# Editing a minibinder against a DUF3795 protein

The target is a DUF3795 domain-containing protein from unclassified Theionarchaea.

Target sequence: MKNTYHLLGRCGIYCGTDCEVYKAAHSDDIIVRQETAKALEHELGIEIDPSRLYCEGCQGPEEQMWFECRLCLIRRCGKRQGVTICIECEYYPCQVLQCWLSESQSAPQNIQEIKRIGLDEWIKKKVKRKHRNK

Starting binder: QKEYSEEEILALLQDAREVAEFLLEFFKTNFPENSPASIKYARRYLKRLDTVLKGLIKNFPDFPDEIREARKEMSEFFQ

Predicted complex (target, then binder):
Amino acid sequence: MKNTYHLLGRCGIYCGTDCEVYKAAHSDDIIVRQETAKALEHELGIEIDPSRLYCEGCQGPEEQMWFECRLCLIRRCGKRQGVTICIECEYYPCQVLQCWLSESQSAPQNIQEIKRIGLDEWIKKKVKRKHRNK
Amino acid sequence: QKEYSEEEILALLQDAREVAEFLLEFFKTNFPENSPASIKYARRYLKRLDTVLKGLIKNFPDFPDEIREARKEMSEFFQ
């Protein structure tokens, strides 16, 4: 069986729904890829080649990640701590995570729901919803 | 919830150093030397790291000088 947590970032981002790079990298639609590259170029201020949009998720090998995932302090810390998600960490809630996610809306919302219903139930809902978010 | 030890703070600083080193190598490999866009991106990113490190140091004012030096080196990496 596939790892049910492989698309969950340690920070609370779910790559399948919350990451534009992951979604574009796994889209069959060249227009989605081109539009995502253009949006990233505008946001980041650097040239982005649509053909080099790739990411297999934040829990995987670094050579299969979008370069910003390799720049993520939360991912490096979480890997060193051996946690699946930061709420499992003995230092949680920590100021490193709070500062890092200060601009994210989806990660805090995901964390709040995970705390309420549990990680396993939350992942089940995310896997089932992939066909219903049209 | 556990407070950070000095050992954990040093580990976080090492994580931040590794991230900054990757950033430099990535831009050096993939972009023209001294590209204004690359420099602007790197400065913005390192400022974000510095904000995190300042928060950690603020809560632990008696940390060794090497922690403060590491933070300064990170913030100056693209100056």

All structures and binding effects here are model predictions, and experiments might show something different.

## The N-terminal loop and the helices facing target L71

The first mutant combines Y4F, in the binder's N-terminal loop, with N59D in helix 2, and predicted binding is essentially unchanged. Without its hydroxyl, the ring at position 4 still rests on target Y91 and C94 and also reaches V96, while D59 gives up a hydrogen bond to target Q95. The starting design remains the parent, meaning the best design so far, on which each mutant is built.

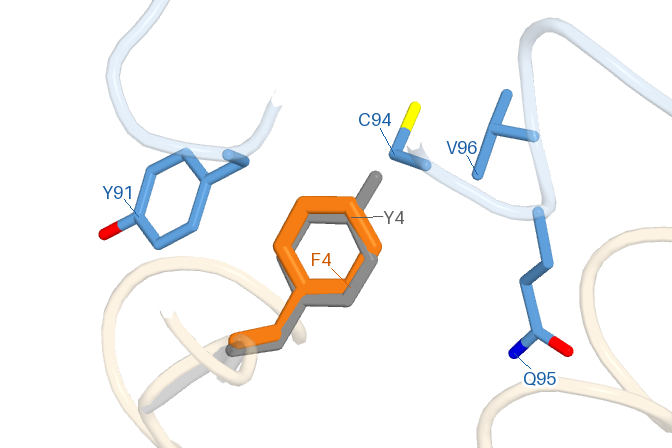
Y4F, with the old side chain in gray, the new one in orange, and target Y91, C94, Q95 and V96 in blue. Each close-up shows one of several predicted models, with close polar atoms joined by dashes; the text goes by what most predictions agree on, which may be fewer bonds.

A37E and Y45L, both in helix 2, are predicted to diminish binding. Binder Y45 lies against target L71 and W100 and hydrogen-bonds to the L71 backbone. Leucine, shorter and lacking a hydroxyl, only grazes L71. That probably outweighs the closer contact E37 makes with target G45.

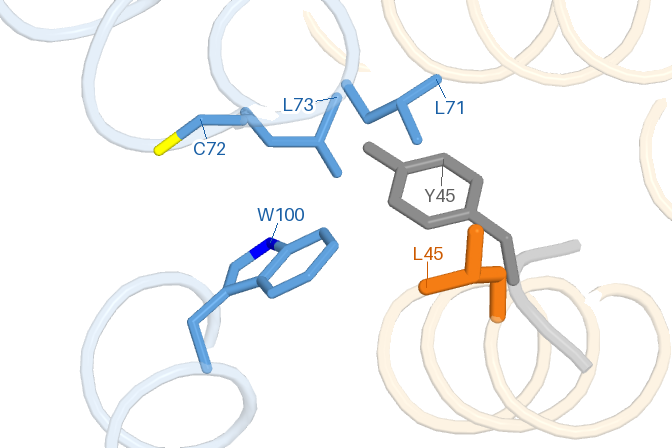
Y45L beside target L71, C72, L73 and W100.

With Y4F and the helix 1 edit L23K, the modelled interface deteriorates sharply. F4 keeps the tyrosine's contacts, but K23 abandons target L71 and hardly reaches E68. Nearby, binder V19 and F22 lose target R76 and R70, respectively. Since Y4F was tolerated earlier, the likelier culprit is a charge placed in a hydrophobic contact.

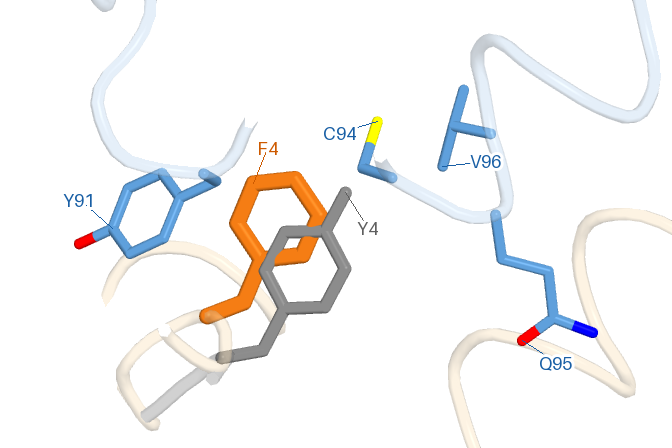
Y4F near target Y91, C94, Q95 and V96.

Pairing S38G with N59D in helix 2 leaves the design about level by the score. Binder S38 only brushes target I46, and glycine makes no lasting contact. D59 again drops the hydrogen bond to target Q95, suggesting that this bond contributes little. Neither edit is kept.

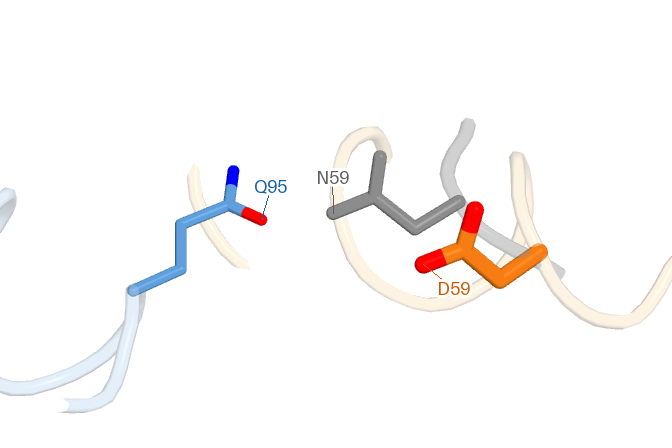
N59D and target Q95.

E3P in the N-terminal loop, together with Y45R, gives a predicted loss. Position 3 skims target Y91 with either side chain. Arginine at 45 still lies against target L71 but misses the backbone hydrogen bond and W100, and binder R48, L49 and V52 also lose interactions with W100. Length alone seems a poor substitute for the tyrosine ring and hydroxyl.

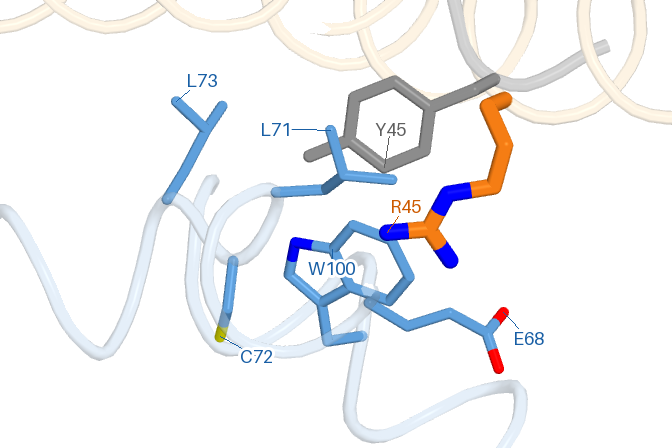
Y45R among target E68, L71, L73 and W100.

## Around target E90, V96 and W100

A mutant carrying K2W in the loop and L49V in helix 2 is inferior by the score. Binder K2 holds target E90 through a salt bridge and a backbone-to-backbone hydrogen bond, whereas the uncharged tryptophan moves over to target Q95 and V96. The shorter V49 loses target L73 and scarcely meets W100. Either edit could be responsible.

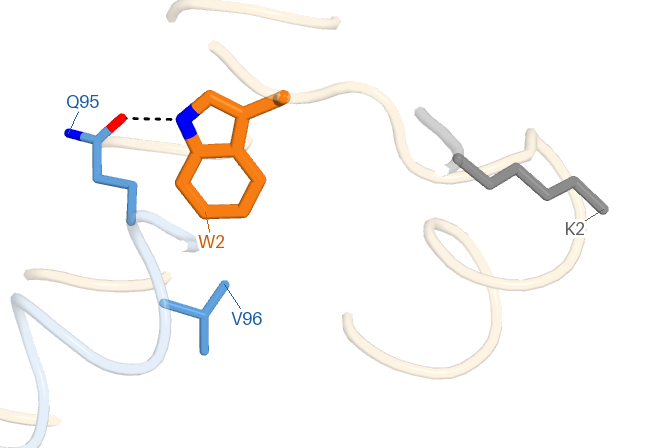
K2W near target Q95 and V96, with the old binder laid onto the new pose.

L12G and F26Y, both in helix 1, are predicted to diminish binding. Y26 sits on target F67 just as phenylalanine does, but G12 has no side chain to replace the leucine's contact with target C77. Glycine also tends to loosen helices, making it the more plausible cause.

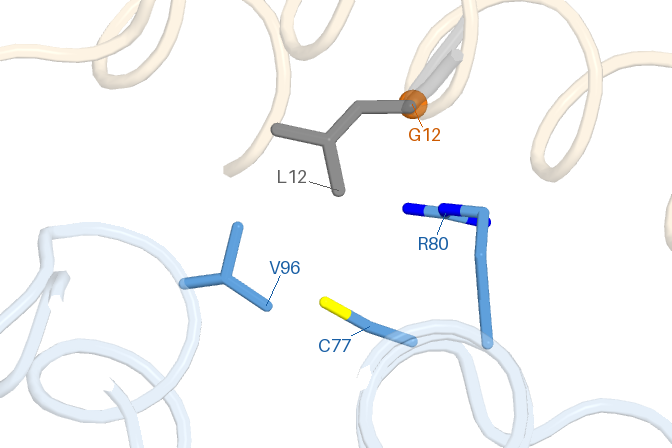
L12G facing target C77, R80 and V96.

The modelled interface deteriorates with Y45K and R48A in helix 2. In the parent, these positions hydrogen-bond to the backbones of target L71 and W100, respectively, and both lean on W100. Their replacements make only glancing contact, K45 with target E68 and A48 with E103. Binder L49 and V52 come off W100 too, so the damage appears to spread across this hydrophobic patch.

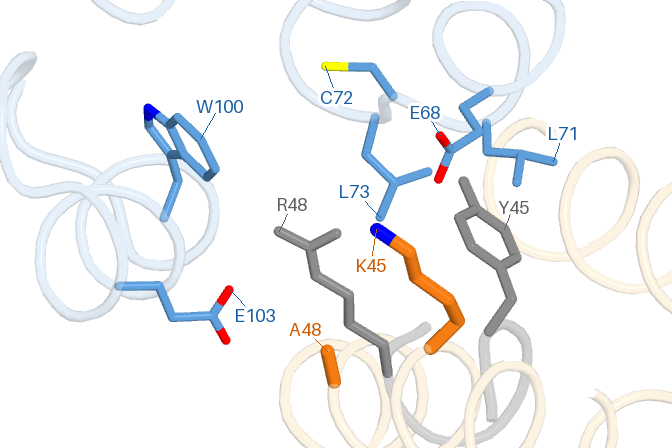
Y45K and R48A with target E68, L71, W100 and E103.

F31L, in the loop between the helices, and L56W in helix 2 bring a large predicted loss. L31 fails to keep the phenylalanine's contact with target I46. W56 still meets target V96, but binder K2 and R48 lose their hydrogen bonds to the target backbone, and Y45 slips off target W100. The bulky tryptophan may shift how the binder sits, though its effect is not isolated.

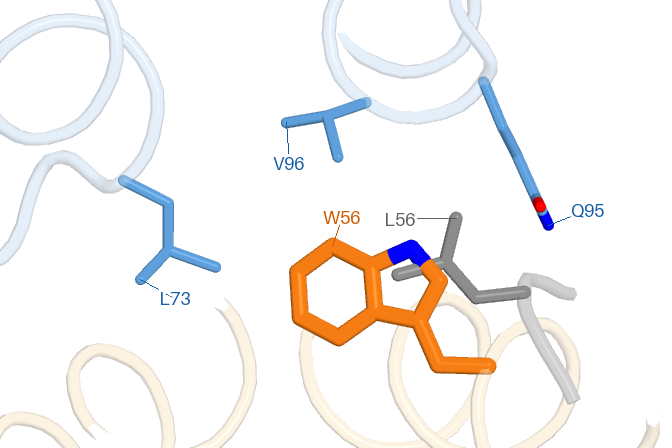
L56W beside target L73, Q95 and V96.

Y45H with L49M is inferior to the parent by the score. Histidine keeps a ring against target L71 but lacks the tyrosine's hydrogen bond there, and methionine retains target L73. Neither holds on to target W100, and binder R48 loses its bond to that residue's backbone. Even fairly conservative replacements seem to fit this patch less well.

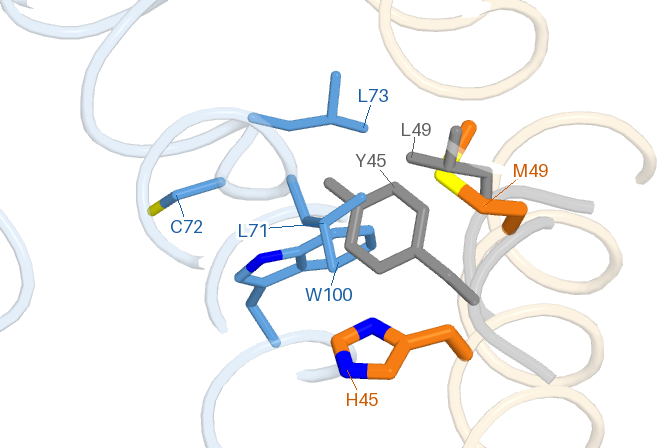
Y45H and L49M near target L71, L73 and W100.

## The binder's loops and target Y91 to P93

Q1N, at the N-terminus, and F60Y, in the loop after helix 2, are predicted to boost binding. Where glutamine simply rests on target P93, the shorter asparagine also hydrogen-bonds to its backbone and touches Y92. Position 60 has no persistent target contact before or after, so the new bond is the likelier explanation, although an indirect effect of Y60 is possible. Binder L49 loses target L73 and L56 loses target V96, yet this mutant becomes the parent.

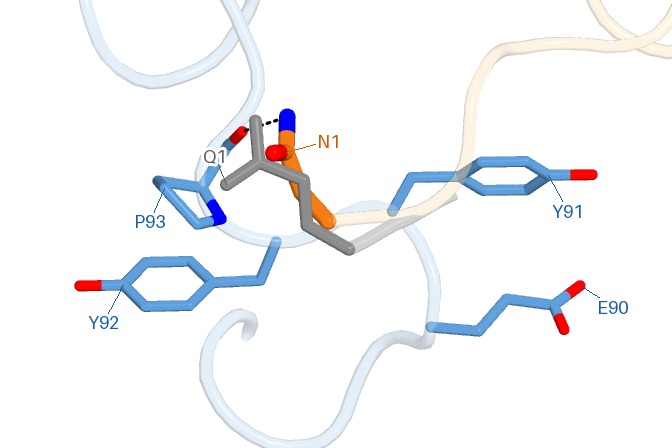
Q1N alongside target E90, Y91, Y92 and P93.

On the new parent, the loop edits Y4I and F31E produce a predicted loss. Binder Y4 now spans target Y91 and V96, while isoleucine reaches only Y91. E31 puts a charge where a ring covered hydrophobic target I46, and it makes little contact. New hydrogen bonds from binder S5 to target Y91 and from binder S35 to the backbone of target G45 apparently do not compensate.

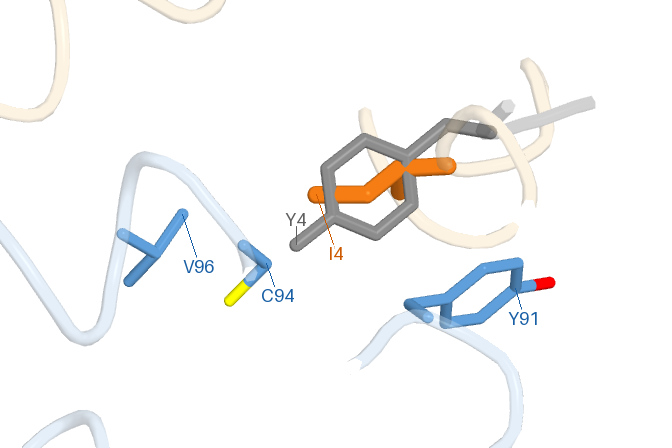
Y4I with target Y91, C94 and V96.

With N1W and Y4L, the modelled interface deteriorates. Tryptophan trades the hydrogen bond to target P93 for contact with C94, Q95 and Q98, and leucine keeps target Y91 but loses V96. Binder K2 finds different backbone hydrogen bonds and forfeits its salt bridge to target E90. As with K2W, a large ring seems to draw the terminus away from its polar contacts.

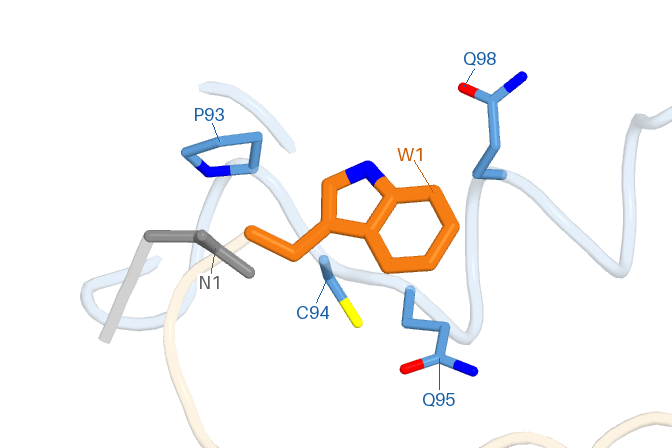
N1W near target P93, C94, Q95 and Q98, with the old binder laid onto the new pose.

## The charged and hydrophobic faces of the helices

D15I and E18M in helix 1 are predicted to diminish binding greatly. In the parent, D15 forms a salt bridge with target R80, and E18 does so with target R76. The mutant cannot be placed reliably on the target, so its contacts are unknown. A reasonable inference is that these arginines need negatively charged partners, which isoleucine and methionine cannot supply.

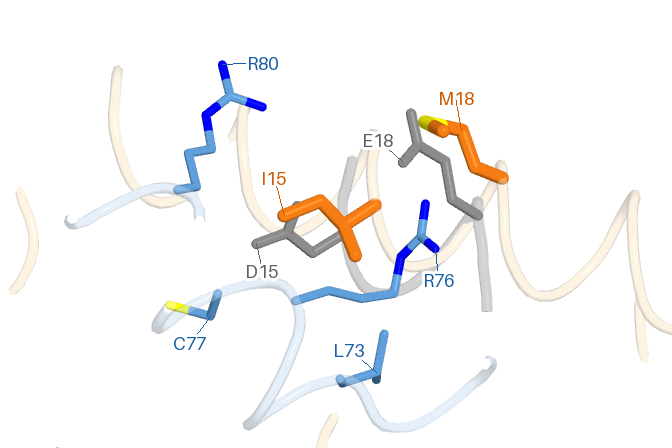
D15I and E18M with target L73, R76, C77 and R80.

L49V and G55Y in helix 2 make a design that is inferior by the score. Locally both look useful: V49 touches target L73 as well as W100, and Y55 covers target Q95 and V96 where glycine made almost no contact. Elsewhere, binder V19, Y41 and V52 lose target R76, L71 and C99, respectively. The added bulk may disturb the wider fit, but the contacts give no clear answer.

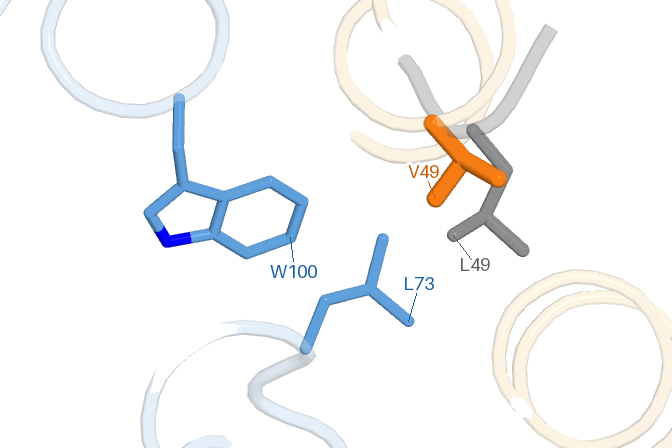
L49V next to target L73 and W100.

E3A in the loop and L23Y in helix 1 yield a predicted gain. Position 3 stays at the fringe of target Y91, and Y23 preserves the contact with target L71 that lysine lost, presumably because its ring offers a nonpolar surface. Binder E18 settles against target R76, while V52 loses target C99 and W100. These shifts do not clearly explain the gain. Both edits pass into the parent.

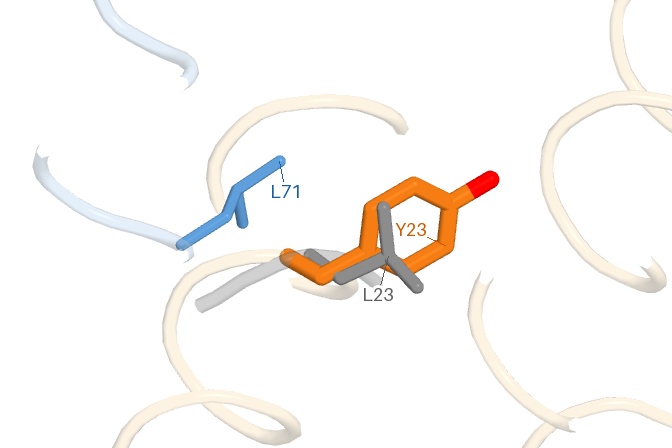
L23Y and target L71.

With L12I and F26Y in helix 1, the modelled interface improves. Binder L12 lies against target V96 in this parent, and isoleucine does the same, while Y26 keeps a ring on target F67. The unchanged contacts leave the improvement unexplained, but it strengthens the suspicion that glycine caused the earlier loss with L12G and F26Y. This mutant becomes the parent.

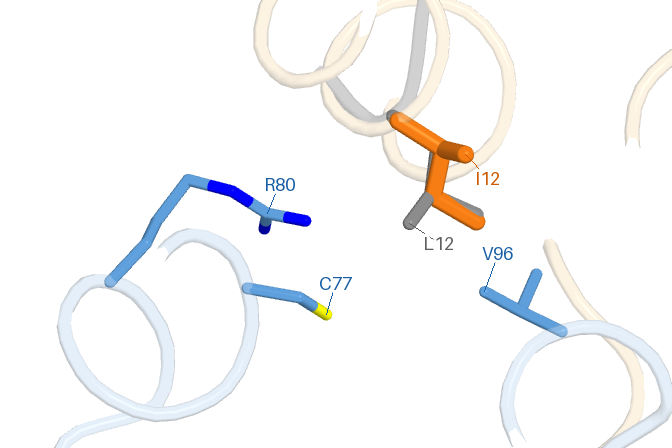
L12I facing target C77, R80 and V96.

S38G and V52L in helix 2 lead to a large predicted loss. G38 gains a backbone hydrogen bond with target L44. The longer L52 keeps target V96 but leaves L73 for Q95 and C99, and binder R48 loses its bond to the backbone of target W100. Because S38G was tolerated in an earlier parent, crowding at position 52 is the more likely cause.

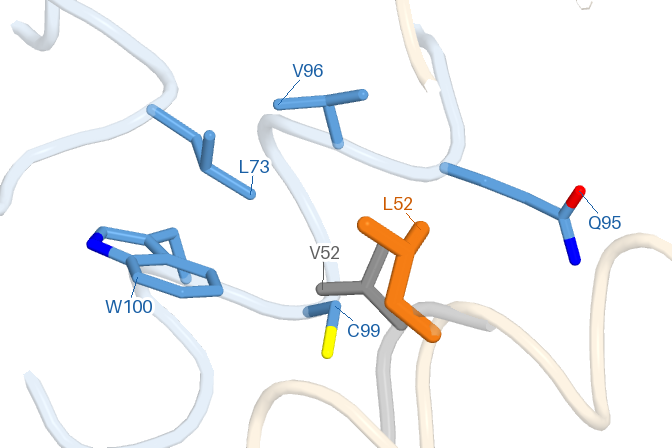
V52L among target L73, Q95, V96, C99 and W100.

## The interface as a whole

The best design carries Q1N, E3A, L12I, L23Y, F26Y and F60Y. It is far superior to the start by the score, and its interface is predicted with confidence.

Final binder: NKAYSEEEILAILQDAREVAEFYLEYFKTNFPENSPASIKYARRYLKRLDTVLKGLIKNYPDFPDEIREARKEMSEFFQ

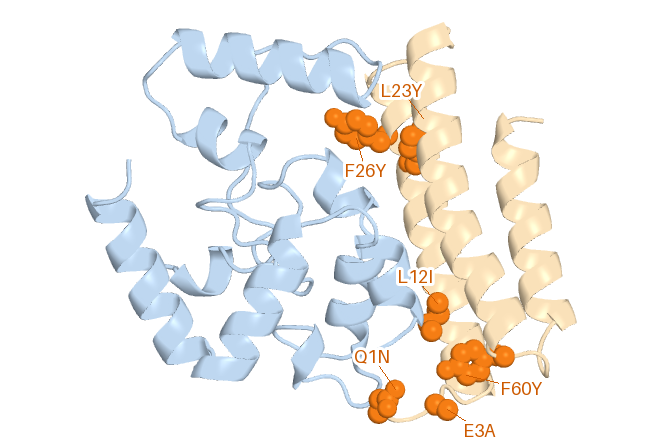
The final complex, with the target in pale blue, the binder in pale orange, and side chains that differ from the start as orange spheres.

Since the edits come in pairs, lessons about single positions are inferences. Along helix 1, the predictions favor acids at 15 and 18, opposite target R80 and R76. They also favor a branched hydrophobic residue at 12 against target V96, and tyrosines at 23 and 26 against target L71 and F67.

In helix 2, the preferred residue at 45 is tyrosine, which both covers target L71 and bonds to its backbone. Binder R48 and L49 engage target W100, and a compact valine at 52 suits target L73 and V96. In the loops, the predictions favor asparagine at 1 for the backbone of target P93, lysine at 2 for target E90, and aromatic rings at 4 and 31 for target Y91 and I46.

The changes to avoid, by the same predictions, are removing the acids at 15 and 18, placing charges at 23, 31 or 45, stripping the side chain from 12, and adding bulk at 1, 2, 52, 55 or 56.